# Editing a minibinder against a resolvase

The target is a resolvase protein from the Terrabacteria group, possibly a single domain of it.

Target sequence: MKFIKDKDIKLAFVTLVNKLIFGKDSILTPLLKSLNSVDSKEEVEKINKIEEGLEKLKERKEVLSKLITSGVLDASIYAKESSEISSEESYLLREKERSKKAILGNDEEIRELEKLIGILGKSEIIDHFEDDLLEEIIDHIQVVNRETLDFHLKCGLVLREEVKEDV

Starting binder sequence: QIKFFELRIKNAETAEELMKTAEEIFEEIDEKTDSSSLVSLLVEVFKVLFKEAAKRDRSSAKEAFQIYWDFFPPR

Predicted complex (target, then binder):
């Protein structure tokens, strides 16, 4: 049976929080500084390049449309080129949306990490589980197996804890 | 001693090589360092690792944290 008791999950969370409190300045603060040094400018540059590519595809579509309408262009060539343009356009639009989501996710992760560090800065080692603290820090808990949990934090970290009853 | 670890970290060419090198270094530290010095040395190596990973991308920086977390003393 692959079942982990609620009390064991709660103990794993208390352990995780105490490790974070202990390592706040040595671990989390350097992480925050590093994430801030890799800002969203790179993703913005990607979006600008994608928009340039989309504009060039739009210009090609307009040229192809004029050529087929004027009777200068063979229909089979028009169909092939139009299909290639549509495929590249779809690719660029998906990449643009991915980059937009990355920018929003990066900003949210930084805010959540700052919030976590603030919570931990007020805290001393805890000796019991608190529902409110779990809800503030954890997005969800993934059961990997009977002995292992992955805590998915709202700040984007995935922290693995072992479920041990006698140590 | 930290300078040798720093050189190994900086010589990694890919994110995969960086993470493999980091795991090897943390294992070496865990084997060779008594408990009184262990956390201090891990933190110093982590700072170097994290800075190098962040130069590559955010994903590498988060992965570096996961590796450090695996070696962080639970008690």

All structures here are predicted, and every effect on binding is computed from them rather than measured.

## Step 1: P73R

The predicted verdict on P73R is reduced binding relative to the starting design, which remains the template, the best design so far and the base for the next edit. A rigid proline in the binder's C-terminal loop becomes a flexible, positive arginine. Neither version can be placed reliably on the target, so contacts cannot explain the decline.

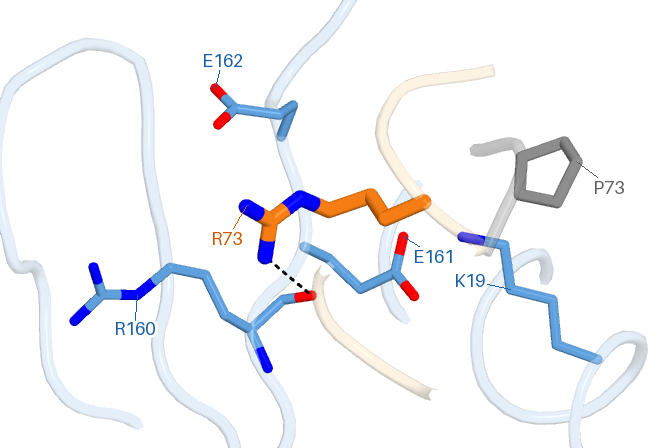
P73R, with the old binder laid onto the new pose, shows the old side chain in gray, the new one in orange, and target K19, R160, E161 and E162 in blue. The close-ups each come from a single predicted structure, whose polar contacts are dashed; the text counts only contacts that most of the models share.

## Step 2: Q1S, A54E, P74L and R75N

In the variant with Q1S, A54E, P74L and R75N, predicted recognition of the target is poorer than in the template. A54E adds a negative charge to the binder's third helix, and the other edits alter its two ends. The binding position is still uncertain, and no single edit can be blamed. The template stays.

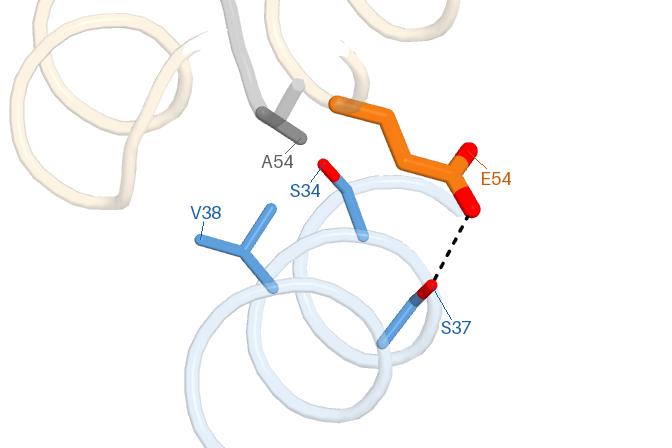
A54E is shown with target S34, S37 and V38.

## Step 3: Q66E

Q66E is a predicted improvement on the template and is carried forward. The binder now settles into a defined position, where E66, in its fourth helix, lies against target strand residue V158 and hydrogen-bonds to its backbone.

A carboxylate is a good acceptor for an exposed backbone NH, so this bond may anchor the helix beside the strand. Glutamine can accept hydrogen bonds too, but without a dependable earlier structure we cannot see how it differed.

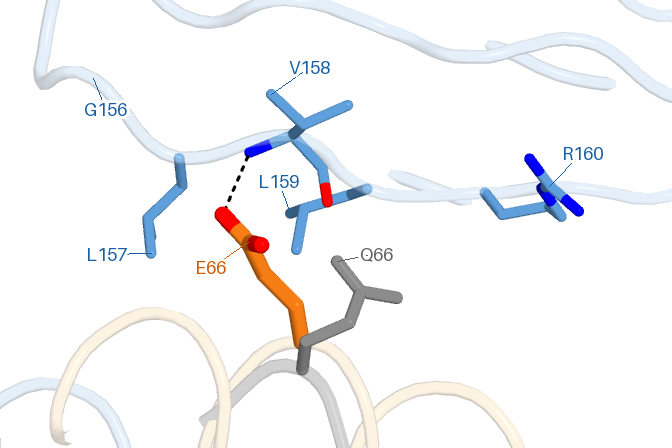
Q66E is shown with target G156, L157, V158, L159 and R160.

## Step 4: F46Y, F50L, A61V and R75Q

The verdict on F46Y, F50L, A61V and R75Q is improved predicted binding, and all four enter the template.

In the binder's third helix, Y46 keeps phenylalanine's packing on target I27 and adds a hydrogen bond to that residue's backbone, as its hydroxyl allows. L50 covers target P30, L31 and S34, just as F50 did. In the fourth helix, V61 rests on target L35, which alanine only grazed, while Q75 at the tail now brushes target F22.

Elsewhere, binder V43 and K47 gain packing on target S26 and P30. Binder R58 trades its polar links to target N106 and E109 for contact with I110, and the backbone of binder F72 loses its bond to target K19. The added hydroxyl and fuller packing are plausible contributors, though neither is tested alone.

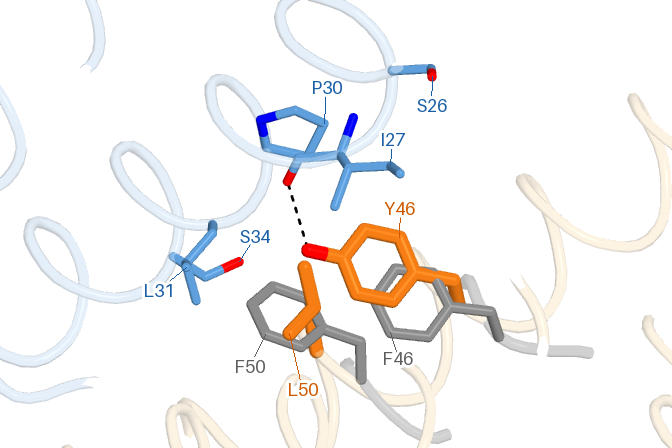
F50L and F46Y are shown with target S26, I27, P30, L31 and S34.

## Step 5: V43R, L50R, R58F and F65L

With V43R, L50R, R58F and F65L, predicted recognition is far poorer than in the template, which is kept. The variant has no reliable placement, so we can only consider what is removed.

Binder V43 lay on target S26, and L50 on the largely nonpolar patch around target P30 and L31, an awkward home for arginine. In the fourth helix, R58 hydrogen-bonded to the backbone of target L35 and N106, which a phenylalanine side chain cannot do. Binder F65 spanned target I27, L28, L31, L157 and L159, a pocket that leucine may underfill. Any of these could matter.

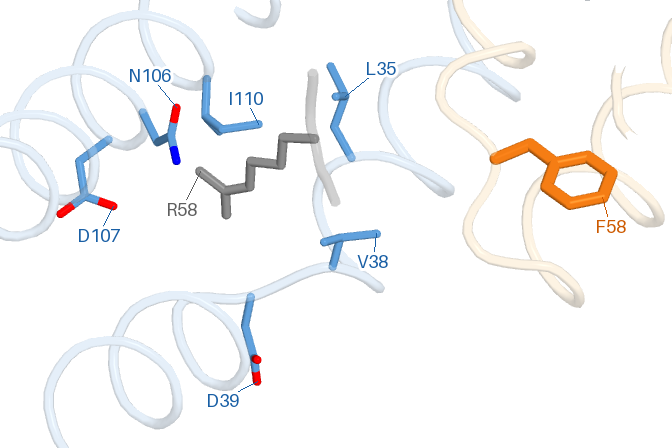
R58F, with the variant laid onto the earlier design's pose, is shown with target L35, V38, D39, N106, D107 and I110.

## Step 6: A54E

On its own, A54E is a predicted improvement and joins the template. Alanine sat at the fringe of target S34, S37 and V38. The longer glutamate packs on S34 and hydrogen-bonds to it, a natural pairing of carboxylate and hydroxyl.

Nearby, binder R58 gains salt bridges with target D39 and E109 and a hydrogen bond to N106, while giving up target V38 and the L35 backbone. The benefit may come partly from this rearrangement. A54E also appeared in step 2, with other edits and on an unsettled template, so a losing group does not rule out each of its members.

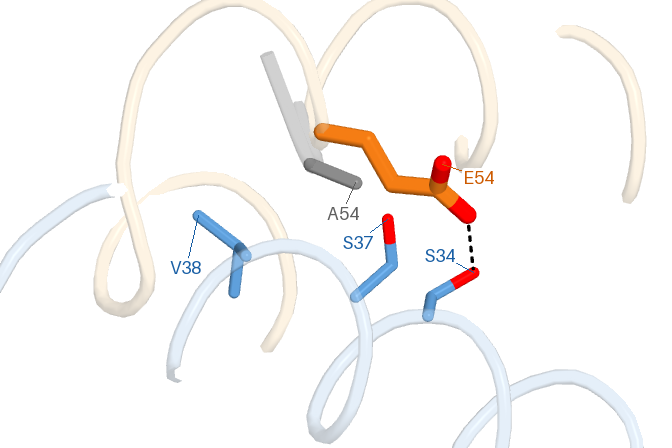
A54E is shown with target S34, S37 and V38.

## Step 7: E54N, R58Y, E66P and Y68L

The predicted verdict on E54N, R58Y, E66P and Y68L is greatly reduced binding, with no dependable arrangement of the complex. The template is unchanged.

These edits replace the binder glutamates that bonded to target S34 and V158, the arginine that paired with target D39 and E109, and a tyrosine resting on target I27. Proline also lacks the backbone NH that a helix needs, so E66P may distort the fourth helix. Their separate effects are unknown.

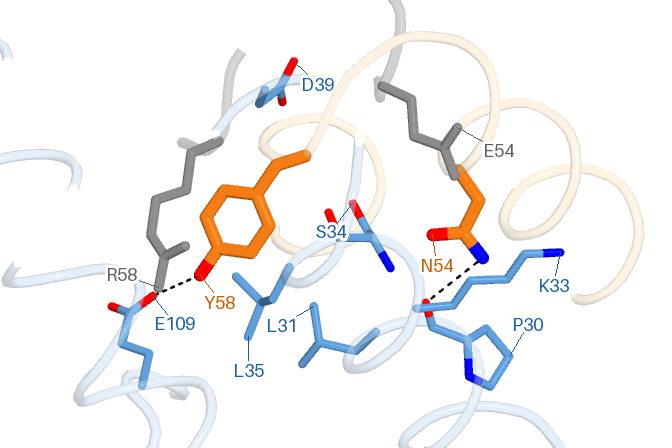
R58Y and E54N are shown with target P30, L31, K33, S34, L35, D39 and E109.

## Step 8: E54K

In the E54K variant, predicted recognition is poorer than in the template, so glutamate stays. Lysine still lies against target S34 but makes no hydrogen bond to it. Since alanine also lacked that bond, the position seems to reward a well-placed acceptor more than length alone. Contacts shift elsewhere too, with binder P73 and P74 leaving target K19 and G23.

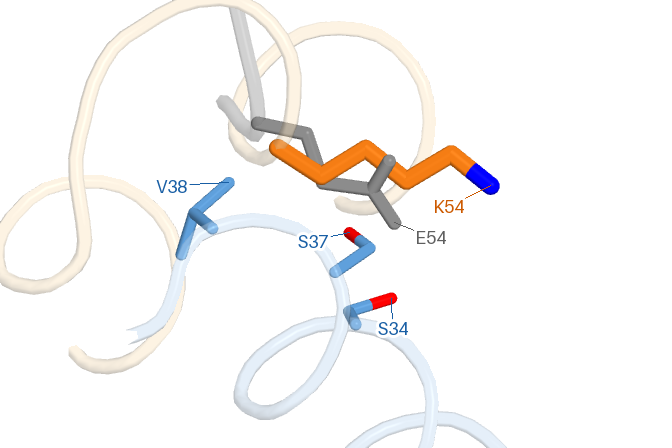
E54K is shown with target S34, S37 and V38.

## Step 9: W69Y

W69Y is a predicted regression from the template and is dropped. In the binder's fourth helix, tryptophan bridges target helix residues L16, K19 and L20 and strand residue L159, and hydrogen-bonds to target E161. Tyrosine keeps most of this, including a bond to E161, and adds packing there, but it no longer reaches L16. The larger indole ring probably fills this site better.

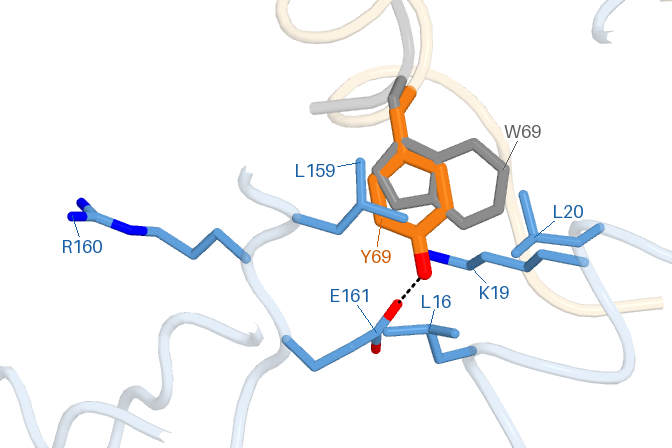
W69Y is shown with target L16, K19, L20, L159, R160 and E161.

## Step 10: Q1S, S37E, W69Y and P73R

The verdict on Q1S, S37E, W69Y and P73R is reduced predicted binding, and none is retained. Binder positions 1 and 37 have no lasting contact with the target before or after. Y69 again misses target L16, and R73 only skims target K19, where proline packed. W69Y lost ground by itself and could account for this result, so we learn little about its companions.

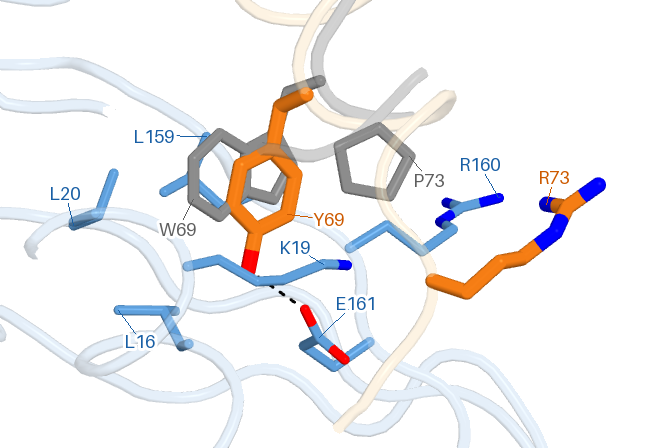
W69Y and P73R are shown with target L16, K19, L20, L159, R160 and E161.

## Step 11: D57G

In the D57G variant, predicted recognition is about equal to that of the template, which stays. The aspartate, in the loop between the binder's third and fourth helices, only grazed target V38 and E42, and glycine makes no persistent contact.

Elsewhere, binder E54 gains a hydrogen bond to target S37, while binder W69 loses its bond to target E161. Such shifts can accompany a neutral result, so be wary of reading much into any one of them.

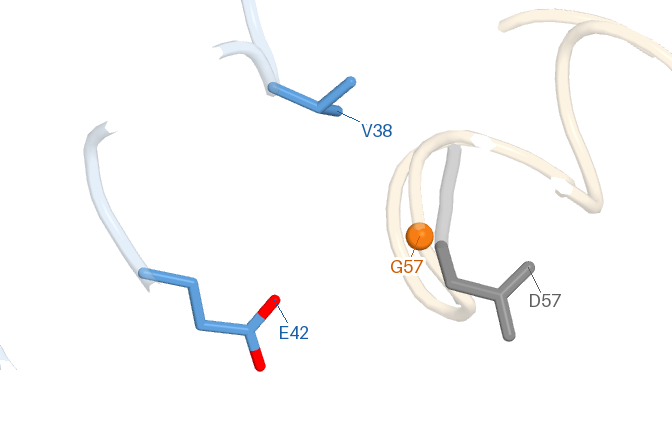
D57G is shown with target V38 and E42.

## Step 12: Y68F

Y68F brings essentially no predicted change from the template and is not adopted. Both rings pack on target I27 from the binder's fourth helix, suggesting that the hydroxyl adds little here. Binder F72 gains contact with target K19 and F22, while binder P73 and P74 lose theirs. Those prolines also disengaged in steps 8 and 9, so that alone is a weak explanation for the earlier declines.

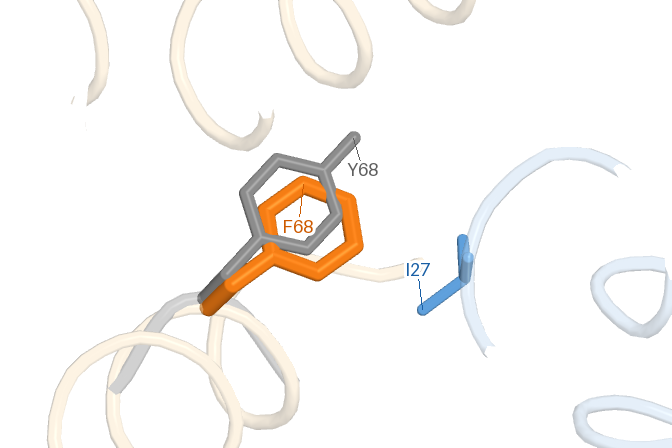
Y68F is shown with target I27.

## Step 13: E54T, V61L, Y68V and P73Y

The predicted verdict on E54T, V61L, Y68V and P73Y is greatly reduced binding, and the template stands.

Binder T54 touches target V38 but loses the hydrogen bond to S34. L61 keeps valine's contacts with target S34 and L35 and extends to V38. Binder V68 and Y73 lose hold of target I27 and K19, respectively. Binder D57 also comes close to target E42, putting negative charges together. The lost bond and this repulsion are reasonable suspects, but neither is isolated.

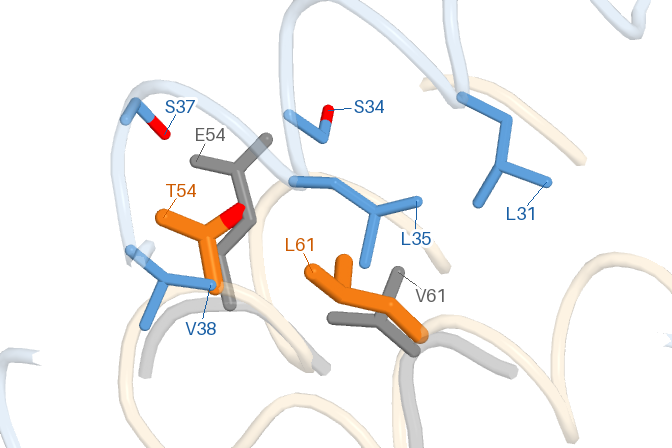
V61L and E54T are shown with target L31, S34, L35, S37 and V38.

## Step 14: R58Q, Y68T and D70Y

With R58Q, Y68T and D70Y, predicted recognition is improved over the template, and all three fourth-helix edits are carried forward.

Binder Q58 gives up arginine's salt bridges with target D39 and E109, but still hydrogen-bonds to N106 and packs on L35, V38 and N106. T68 lets go of target I27. At binder position 70, an aspartate that barely reached target R160 becomes a tyrosine that packs on and hydrogen-bonds to target E162. Binder V39 and K62 also gain packing on target F22 and L157.

Replacing a negative charge with a hydrogen-bond donor near an acidic stretch of the target makes chemical sense, though D70Y cannot take sole credit. Neither the R58 salt bridges nor a ring at position 68 appears essential in this combination.

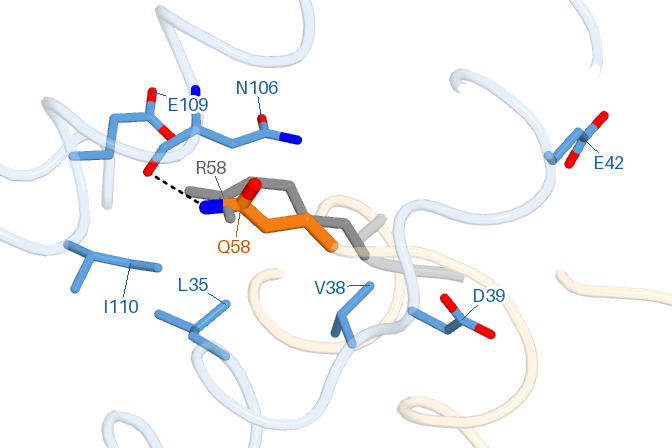
R58Q is shown with target L35, V38, D39, E42, N106, E109 and I110.

## Step 15: K47R, F65Y and F72L

Together, K47R, F65Y and F72L are a large predicted regression from the template and are discarded.

In the third helix, binder R47 gains a hydrogen bond to the backbone of target S26, while binder V43 loses its packing there. Y65 touches the same target residues as F65, but brings a hydroxyl into a hydrophobic pocket with no apparent bonding partner. In the C-terminal loop, L72 holds on to target K19 but loses F22, G23 and I27. The unpartnered hydroxyl, the reduced coverage or both may outweigh the new bond.

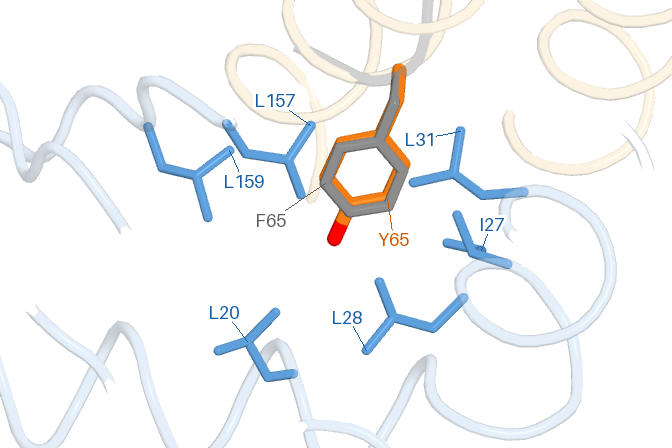
F65Y is shown with target L20, I27, L28, L31, L157 and L159.

## Step 16: F72H

The verdict on F72H is greatly reduced predicted binding, so phenylalanine stays. Binder F72 covered target K19, F22, G23 and I27, whereas the histidine variant cannot be positioned with confidence. A smaller, more polar ring probably suits this largely nonpolar surface poorly. This single edit also makes F72L a more plausible contributor to the loss in step 15.

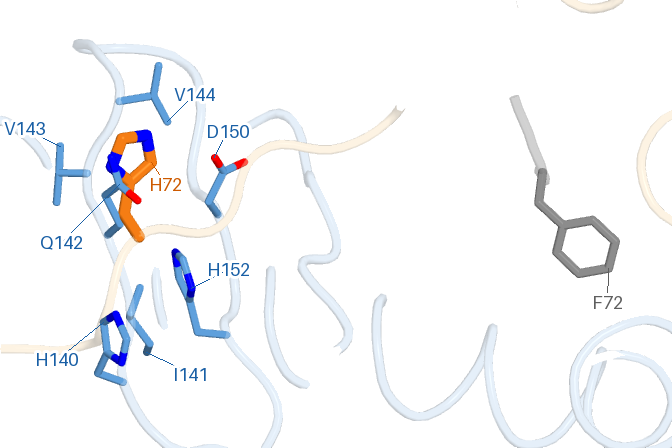
F72H, with the variant laid onto the earlier design's pose, is shown with target H140, I141, Q142, V143, V144, D150 and H152.

## What this target wants from a binder

The best design comes from step 14 and carries F46Y, F50L, A54E, R58Q, A61V, Q66E, Y68T, D70Y and R75Q. It is predicted to bind far better than the starting design, through a confidently modelled interface.

Final binder sequence: QIKFFELRIKNAETAEELMKTAEEIFEEIDEKTDSSSLVSLLVEVYKVLLKEAEKRDQSSVKEAFEITWYFFPPQ

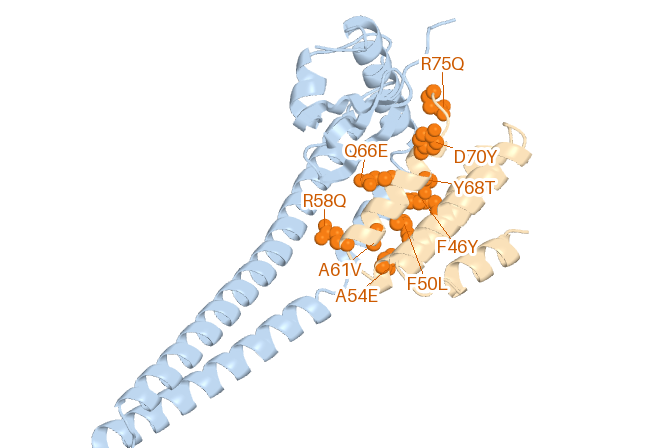
The final complex shows the target in pale blue, the binder in pale orange, and side chains that differ from the start as orange spheres.

The predictions favor large aromatic side chains at the heart of the interface. Binder F65 occupies the pocket of target I27, L28, L31, L157 and L159, W69 spans target L16, K19, L20 and L159, and F72 covers target K19, F22, G23 and I27. Single edits support W69 and F72, while the case for F65 rests on grouped edits. Aliphatic binder residues V39, V43, L50 and V61 extend the packing over target F22, S26, P30, S34 and L35.

Around this core, the predictions favor polar groups with specific partners. The clearest are binder E66, at the backbone of target V158, and binder E54, at target S34. Binder Y46, Q58 and Y70 hydrogen-bond to the target at the I27 backbone, N106 and E162, respectively, though each arrived within a group. Binder K62 adds a salt bridge with target E109. Binder positions 57 and 68 appear more forgiving.

The predictions argue against tyrosine at binder position 69, histidine at 72 and lysine at 54. More tentatively, they suggest avoiding charges or unpartnered hydroxyls on the hydrophobic surface, proline within the fourth helix, and acidic side chains pressed close to target E42.